Mutating a minibinder against an HPr domain-containing protein

The target is an HPr domain-containing protein from Pseudomonadota: MDKTKQSSTKIIRESVEIANRKGLHARAAAQFVKEASKFKANIHVQCRDRRVPATSIMGLMMLTAGLGTVIQIEATGLEALEAIQSLKNLVLNKFSEE

The starting design is a minibinder of 65 residues: NSSNWTPEQRKEREEEKELIDKEMTKYANIVKYLMRKNKGGKYDKLIKKYEKKVEELVIELLRDQ

Predicted starting complex, target first:
Amino acid sequence: MDKTKQSSTKIIRESVEIANRKGLHARAAAQFVKEASKFKANIHVQCRDRRVPATSIMGLMMLTAGLGTVIQIEATGLEALEAIQSLKNLVLNKFSEE
Amino acid sequence: NSSNWTPEQRKEREEEKELIDKEMTKYANIVKYLMRKNKGGKYDKLIKKYEKKVEELVIELLRDQ
Repeated sequence: MDKTKQSSTKIIRESVEIANRKGLHARAAAQFVKEASKFKANIHVQCRDRRVPATSIMGLMMLTAGLGTVIQIEATGLEALEAIQSLKNLVLNKFSEE
Repeated sequence: NSSNWTPEQRKEREEEKELIDKEMTKYANIVKYLMRKNKGGKYDKLIKKYEKKVEELVIELLRDQ
């Protein structure tokens, strides 16, 4: 088993489809940023031709990722895999809304 | 923690969050427009002003968490 810090520059990328009716609107973006901040990871979100850091609520909102839009979550760092799994679950659970 | 709130307090807070959500969306749309027109950084100061407004609204949006 490898040391937990040896691949902190390894980029993990996963796609997920927006499932909530309002998409990545203000409240959903705030929840995304809050969840991302729990992890020792550098996280970005790609949608179409735009890539924004998961520390920016404004950036996430400007992606205009609505219902059915596929976003790509990219993470590096010690907890990159855990961050991606948690963020995918948040998106798939519709940010706890309809 | 809002677990002690009356139904009326929960409704009023939800309505407040919806207004905050709409205002943040307005600012995001303004910034998106300004960034498309931002030749040579002409609108950099105005963009940062709206970004700060959104950051302030985030604090209010999350205050009961």

The site on the target is mostly helical. It offers nonpolar side chains, including A26, I57, M58, M61 and M62, along with the positively charged K22, R27 and K34. The binder meets it with two helices. The first sets E14 and E18 against positive charge and lays M24, A28, V31 and M35 on nonpolar surface, while the second contributes residues such as E51, V54, V58 and L61. All structures and changes in binding described here are computed, not measured. Each round makes one mutation in the parent, meaning the best design so far.

Round 1 tries D21A, and predicted binding to the target gets much better. The aspartate, in the binder's first helix, makes a hydrogen bond to target H25 and rests against A26. The alanine gives up both contacts and touches target R27, while binder V54 gains a contact with target I57. A charged group sheds water at a cost when it enters an interface, and the hydrogen bond here may not repay that cost. D21A is carried forward.

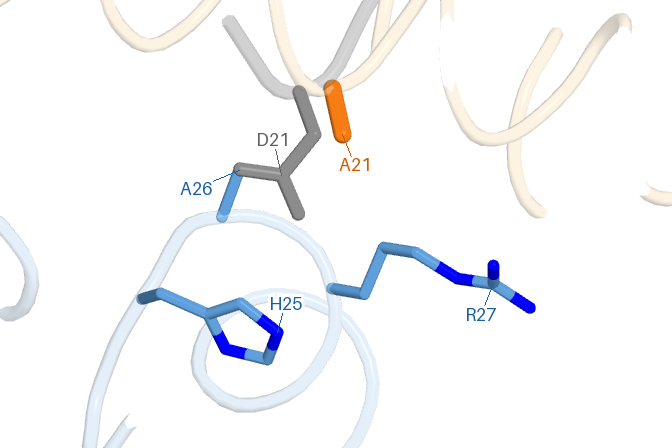
D21A is shown with the old side chain in gray, the new one in orange, and target H25, A26 and R27 in blue. These views use one predicted model apiece and draw its polar contacts as dashes; a bond that most other predictions lack is treated as absent in the text.

In round 2, binding after V54Y is predicted to be much worse than that of the parent. The valine, in the second helix, sits against target I57 and M58. With tyrosine, the binder can no longer be placed on the target with confidence. The large ring probably does not fit the space that valine fills, and V54 stays.

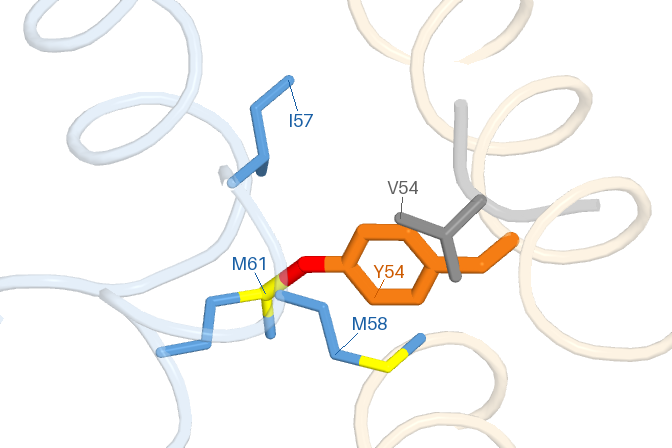
V54Y is shown beside target I57, M58 and M61.

If E18Q is made, as in round 3, the parent is expected to be the better binder by far. The glutamate reaches from the first helix to form salt bridges with target K22 and R27, whereas the mutant yields no reliable model of the complex. Glutamine has nearly the same size and shape but no charge, which suggests that the charge is what matters. E18 is retained.

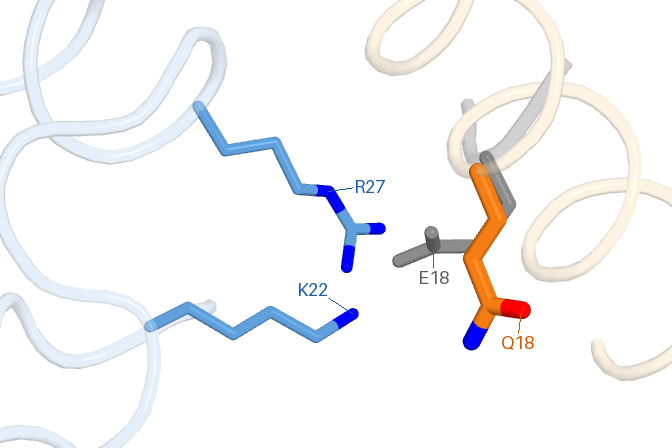
E18Q is shown with target K22 and R27.

With E51S, in round 4, computed binding gets worse. Although glutamate is charged, its contact here is one of packing, from the second helix onto target M58. The shorter serine hardly reaches that methionine, and a new contact between binder V58 and target A30 apparently does not compensate. The carbon stem of a polar residue can be useful cover for a nonpolar neighbor. The parent keeps E51.

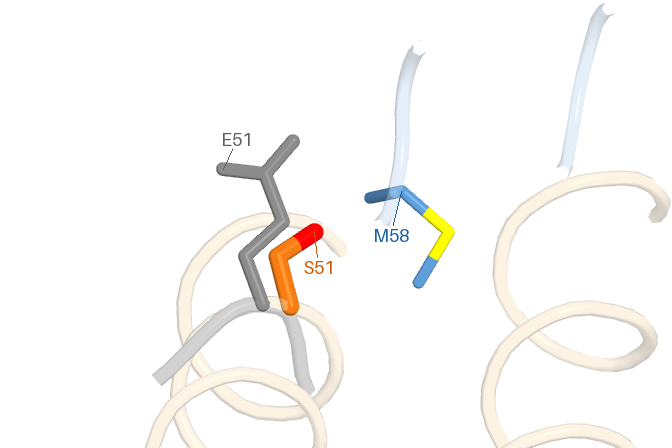
E51S is shown next to target M58.

In round 5, modelled binding after E18A falls far below that of the parent. Alanine cannot form the salt bridges to target K22 and R27, and again no trustworthy bound arrangement emerges. Neutral replacements both long and short have now fared badly, strengthening the inference that this position needs a negative charge. The mutation is dropped.

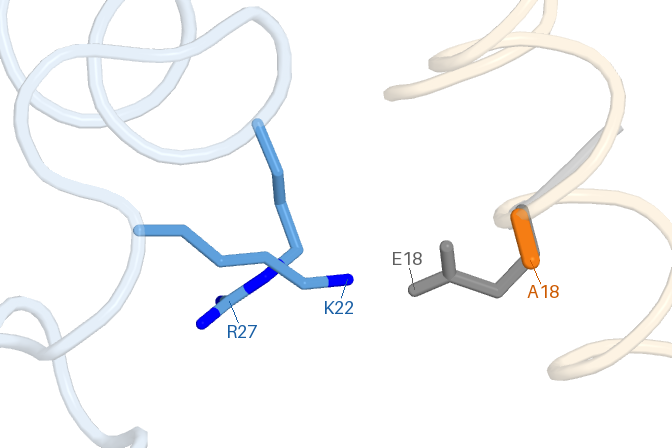
E18A is shown with target K22 and R27.

Round 6 introduces L62M, and the parent is predicted to remain much the stronger binder. The leucine, late in the second helix, lies against target A30 and K34, and methionine keeps only the contact with A30. Farther back along the helix, binder E51 loses target M58 and binder V54 loses target I57. The branched shape of leucine may help seat the whole helix in a way that flexible methionine cannot. L62 stays.

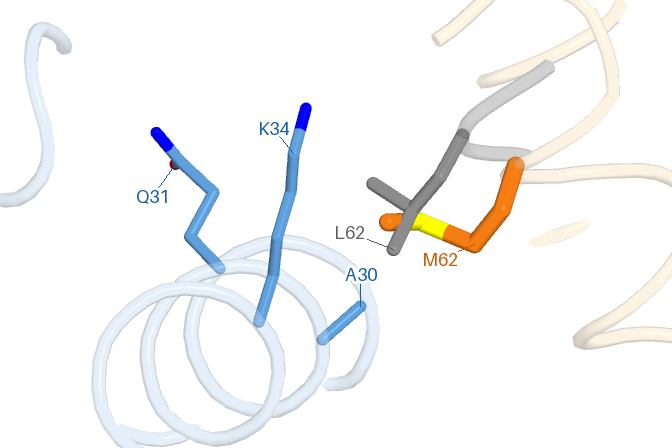
L62M is shown near target A30, Q31 and K34.

When it comes to Q65D, in round 7, predicted binding improves. This is the binder's last residue, just beyond the second helix. Glutamine makes hydrogen bonds to target Q31 and K34, and aspartate keeps only the one to Q31, so the contacts alone do not explain the gain. Attraction between the new negative charge and the nearby lysine is one possibility. Q65D joins D21A in the parent.

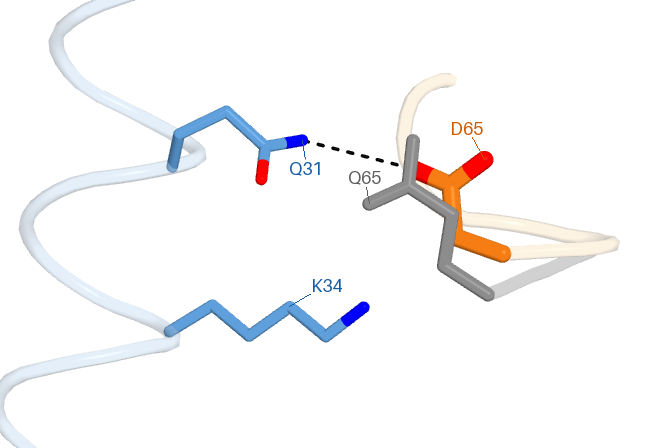
Q65D is shown with target Q31 and K34.

In round 8, binding after A21I is computed to be much weaker than the parent's. The alanine fits against target R27, but isoleucine leaves the binder without a convincing placement. A bulky, branched side chain probably crowds the target at this point on the first helix. The earlier gain from alanine may therefore owe something to its small size, and A21 is kept.

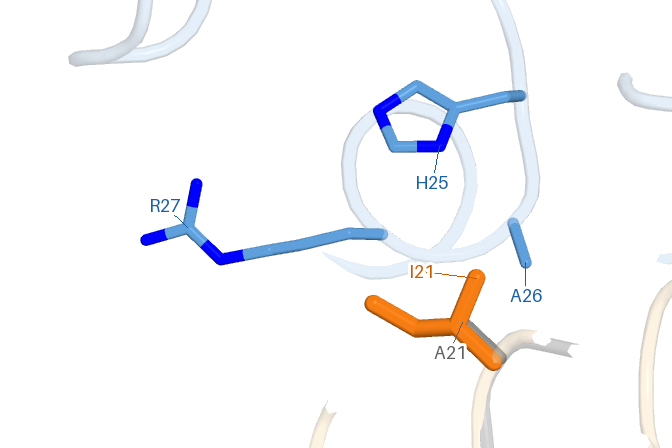
A21I is shown beside target H25, A26 and R27.

If V54M goes ahead, as in round 9, the parent is expected to be the better binder. Valine and methionine both touch target M58, so the contacts give no clear reason for the loss. As with tyrosine, the longer side chain may be harder to accommodate than compact valine, though the penalty is milder. The parent is unchanged.

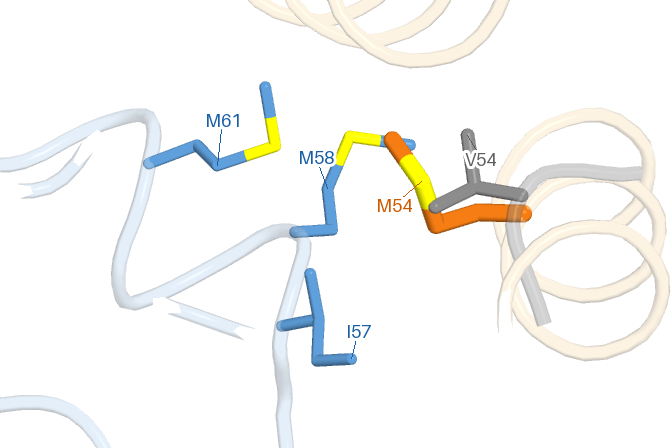
V54M is shown with target I57, M58 and M61.

Round 10 brings V58F, and modelled binding to the target gets better. From its place in the second helix, valine reaches only target I57. Phenylalanine keeps that contact and extends to target A30 and V33, apparently covering a nonpolar patch that valine leaves open. Positions 54 and 58 are just one helical turn apart, yet they seem to have very different amounts of room. V58F is carried forward with D21A and Q65D.

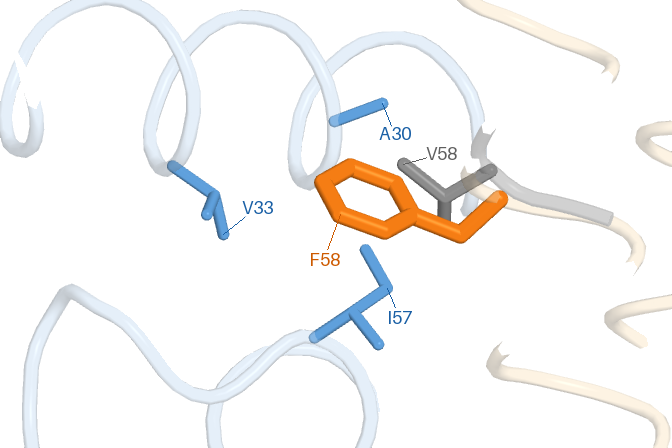
V58F is shown against target A30, V33 and I57.

In round 11, predicted binding after V54T is on par with that of the parent. Threonine closely resembles valine in shape and keeps the contact with target M58. Elsewhere, binder V31 gains a contact with target M62, and binder E18 loses its salt bridge to target K22. Set beside tyrosine and methionine, this suggests that position 54 depends more on compact shape than on being strictly nonpolar. With nothing gained, V54 stays.

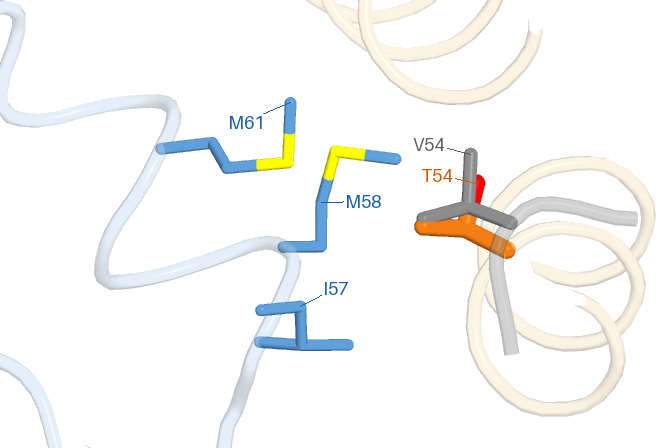
V54T is shown near target I57, M58 and M61.

With K32R in place, in round 12, the mutant is expected to roughly match the parent as a binder. The lysine, in the first helix, lies along target M62 and makes a hydrogen bond to T64. Arginine preserves the packing but not the hydrogen bond, which implies that this bond contributes little. The parent keeps K32.

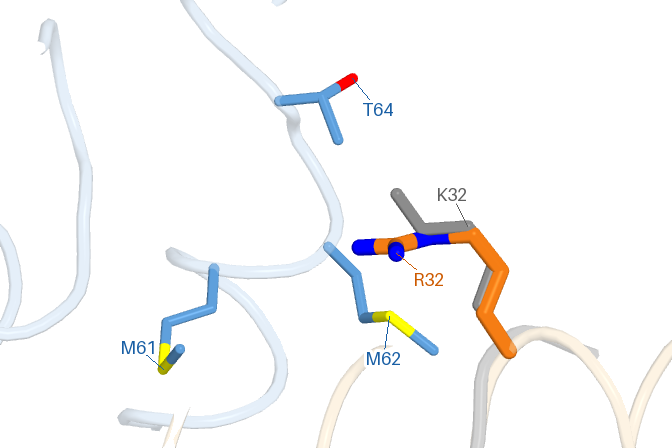
K32R is shown with target M61, M62 and T64.

As for D65S, in round 13, computed binding stays about where it was. In the current parent the aspartate forms a salt bridge with target K34, while serine simply rests against that lysine. A salt bridge at a chain end, where motion and water compete with it, may be worth little. Since both short residues serve, charge alone is unlikely to explain the earlier gain over glutamine. D65 is retained.

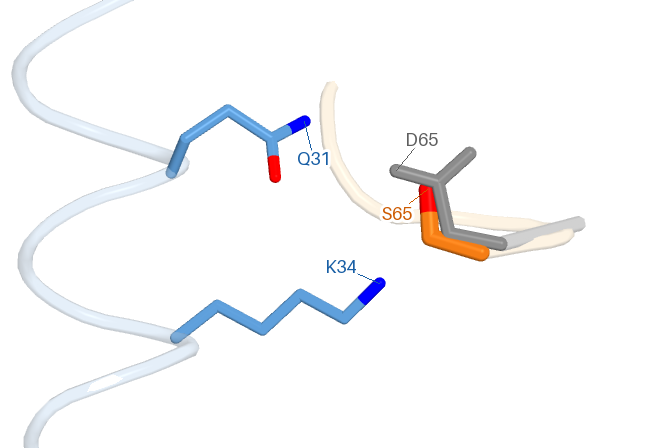
D65S is shown beside target Q31 and K34.

In round 14, binding after L62R is predicted to be far poorer than that of the parent. The leucine's contacts with target A30 and K34 disappear, and arginine only grazes V33, although binder D65 gains some packing against target K34. Positive charge near that lysine may add to the penalty. Both replacements for L62 lose its contact with the lysine, which points to the fit of leucine as the common factor. The mutation is discarded.

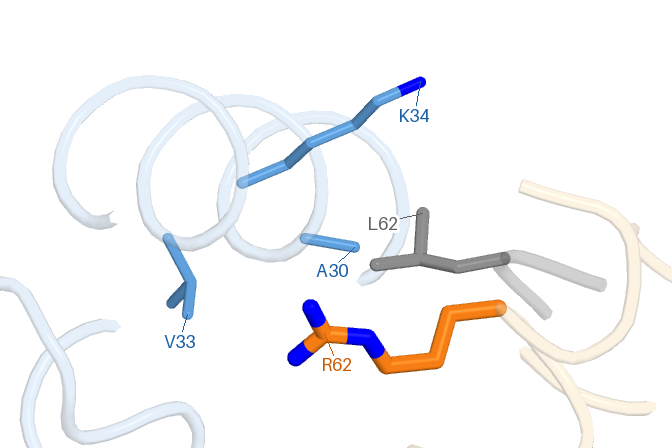
L62R is shown with target A30, V33 and K34.

If F58R is made, as in round 15, the parent is expected to bind much better than the mutant. Arginine touches the same target residues as phenylalanine: A30, V33 and I57. Other contacts shift, with binder M35 and V54 gaining target M62 and I57, respectively, and binder A28 losing target M58. The likely cost is a charge held against nonpolar surface, so reaching the same neighbors is not enough. F58 stays.

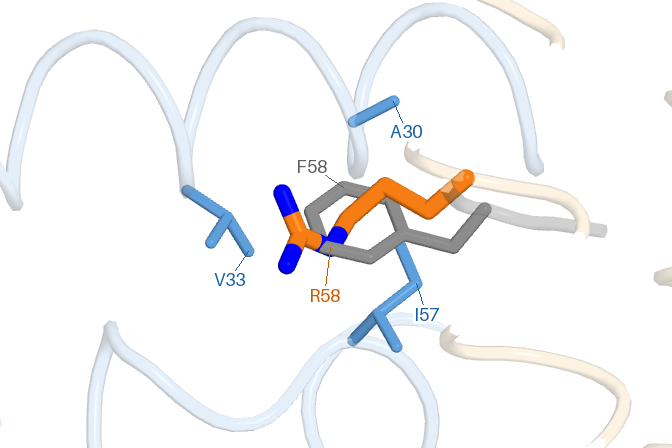
F58R is shown near target A30, V33 and I57.

Round 16 tries F58H, and predicted binding gets much worse. Histidine also keeps the contacts with target A30, V33 and I57, but binder L62 loses its hold on target K34. The histidine ring is smaller and more polar than that of phenylalanine. Together with the arginine result, this suggests that the patch favors a large nonpolar side chain, and that a ring alone does not suffice. F58 is kept.

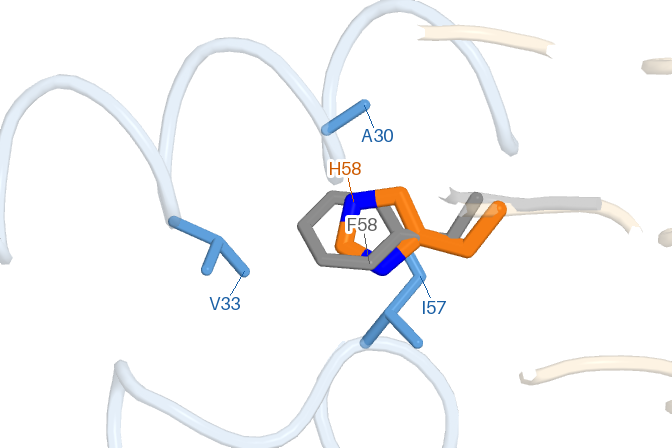
F58H is shown with target A30, V33 and I57.

The best design overall carries D21A, V58F and Q65D. Its interface is modelled with confidence, and it is predicted to bind far better than the starting design.

Its sequence is: NSSNWTPEQRKEREEEKELIAKEMTKYANIVKYLMRKNKGGKYDKLIKKYEKKVEELFIELLRDD

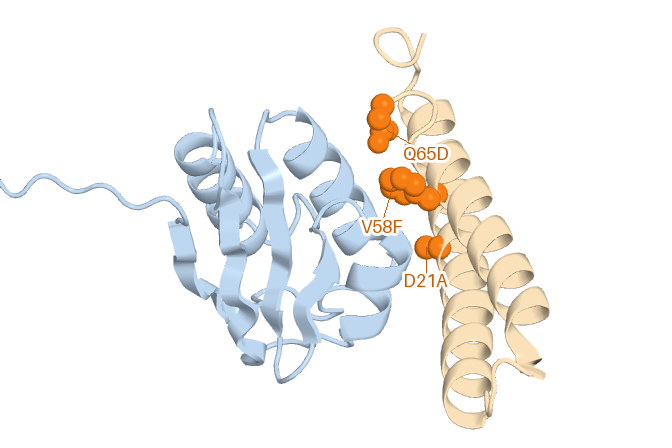
The whole final complex is shown with the target in pale blue, the binder in pale orange, and the side chains that differ from the start as orange spheres.

For this target, the predictions favor a binder that pairs negative charge with target K22 and R27 and fits nonpolar side chains closely to the neighboring surface. On the binder's first helix, that means glutamate at position 18, accompanied by E14, and a small, uncharged alanine at position 21. Binder M24, A28 and V31 cover target methionines, although their importance is untested. On the second helix, the predictions favor a side chain at position 51 long enough to reach target M58, compact valine or threonine at 54, phenylalanine at 58 over target A30, V33 and I57, and leucine at 62 against target A30 and K34.

There is more freedom at binder position 32, where lysine and arginine fare alike, and at 65, where aspartate and serine do. The changes to avoid, as far as predicted binding goes, are neutralizing position 18, enlarging 21 or 54, shortening 51, putting a polar or charged side chain at 58, and exchanging the leucine at 62 for methionine or arginine.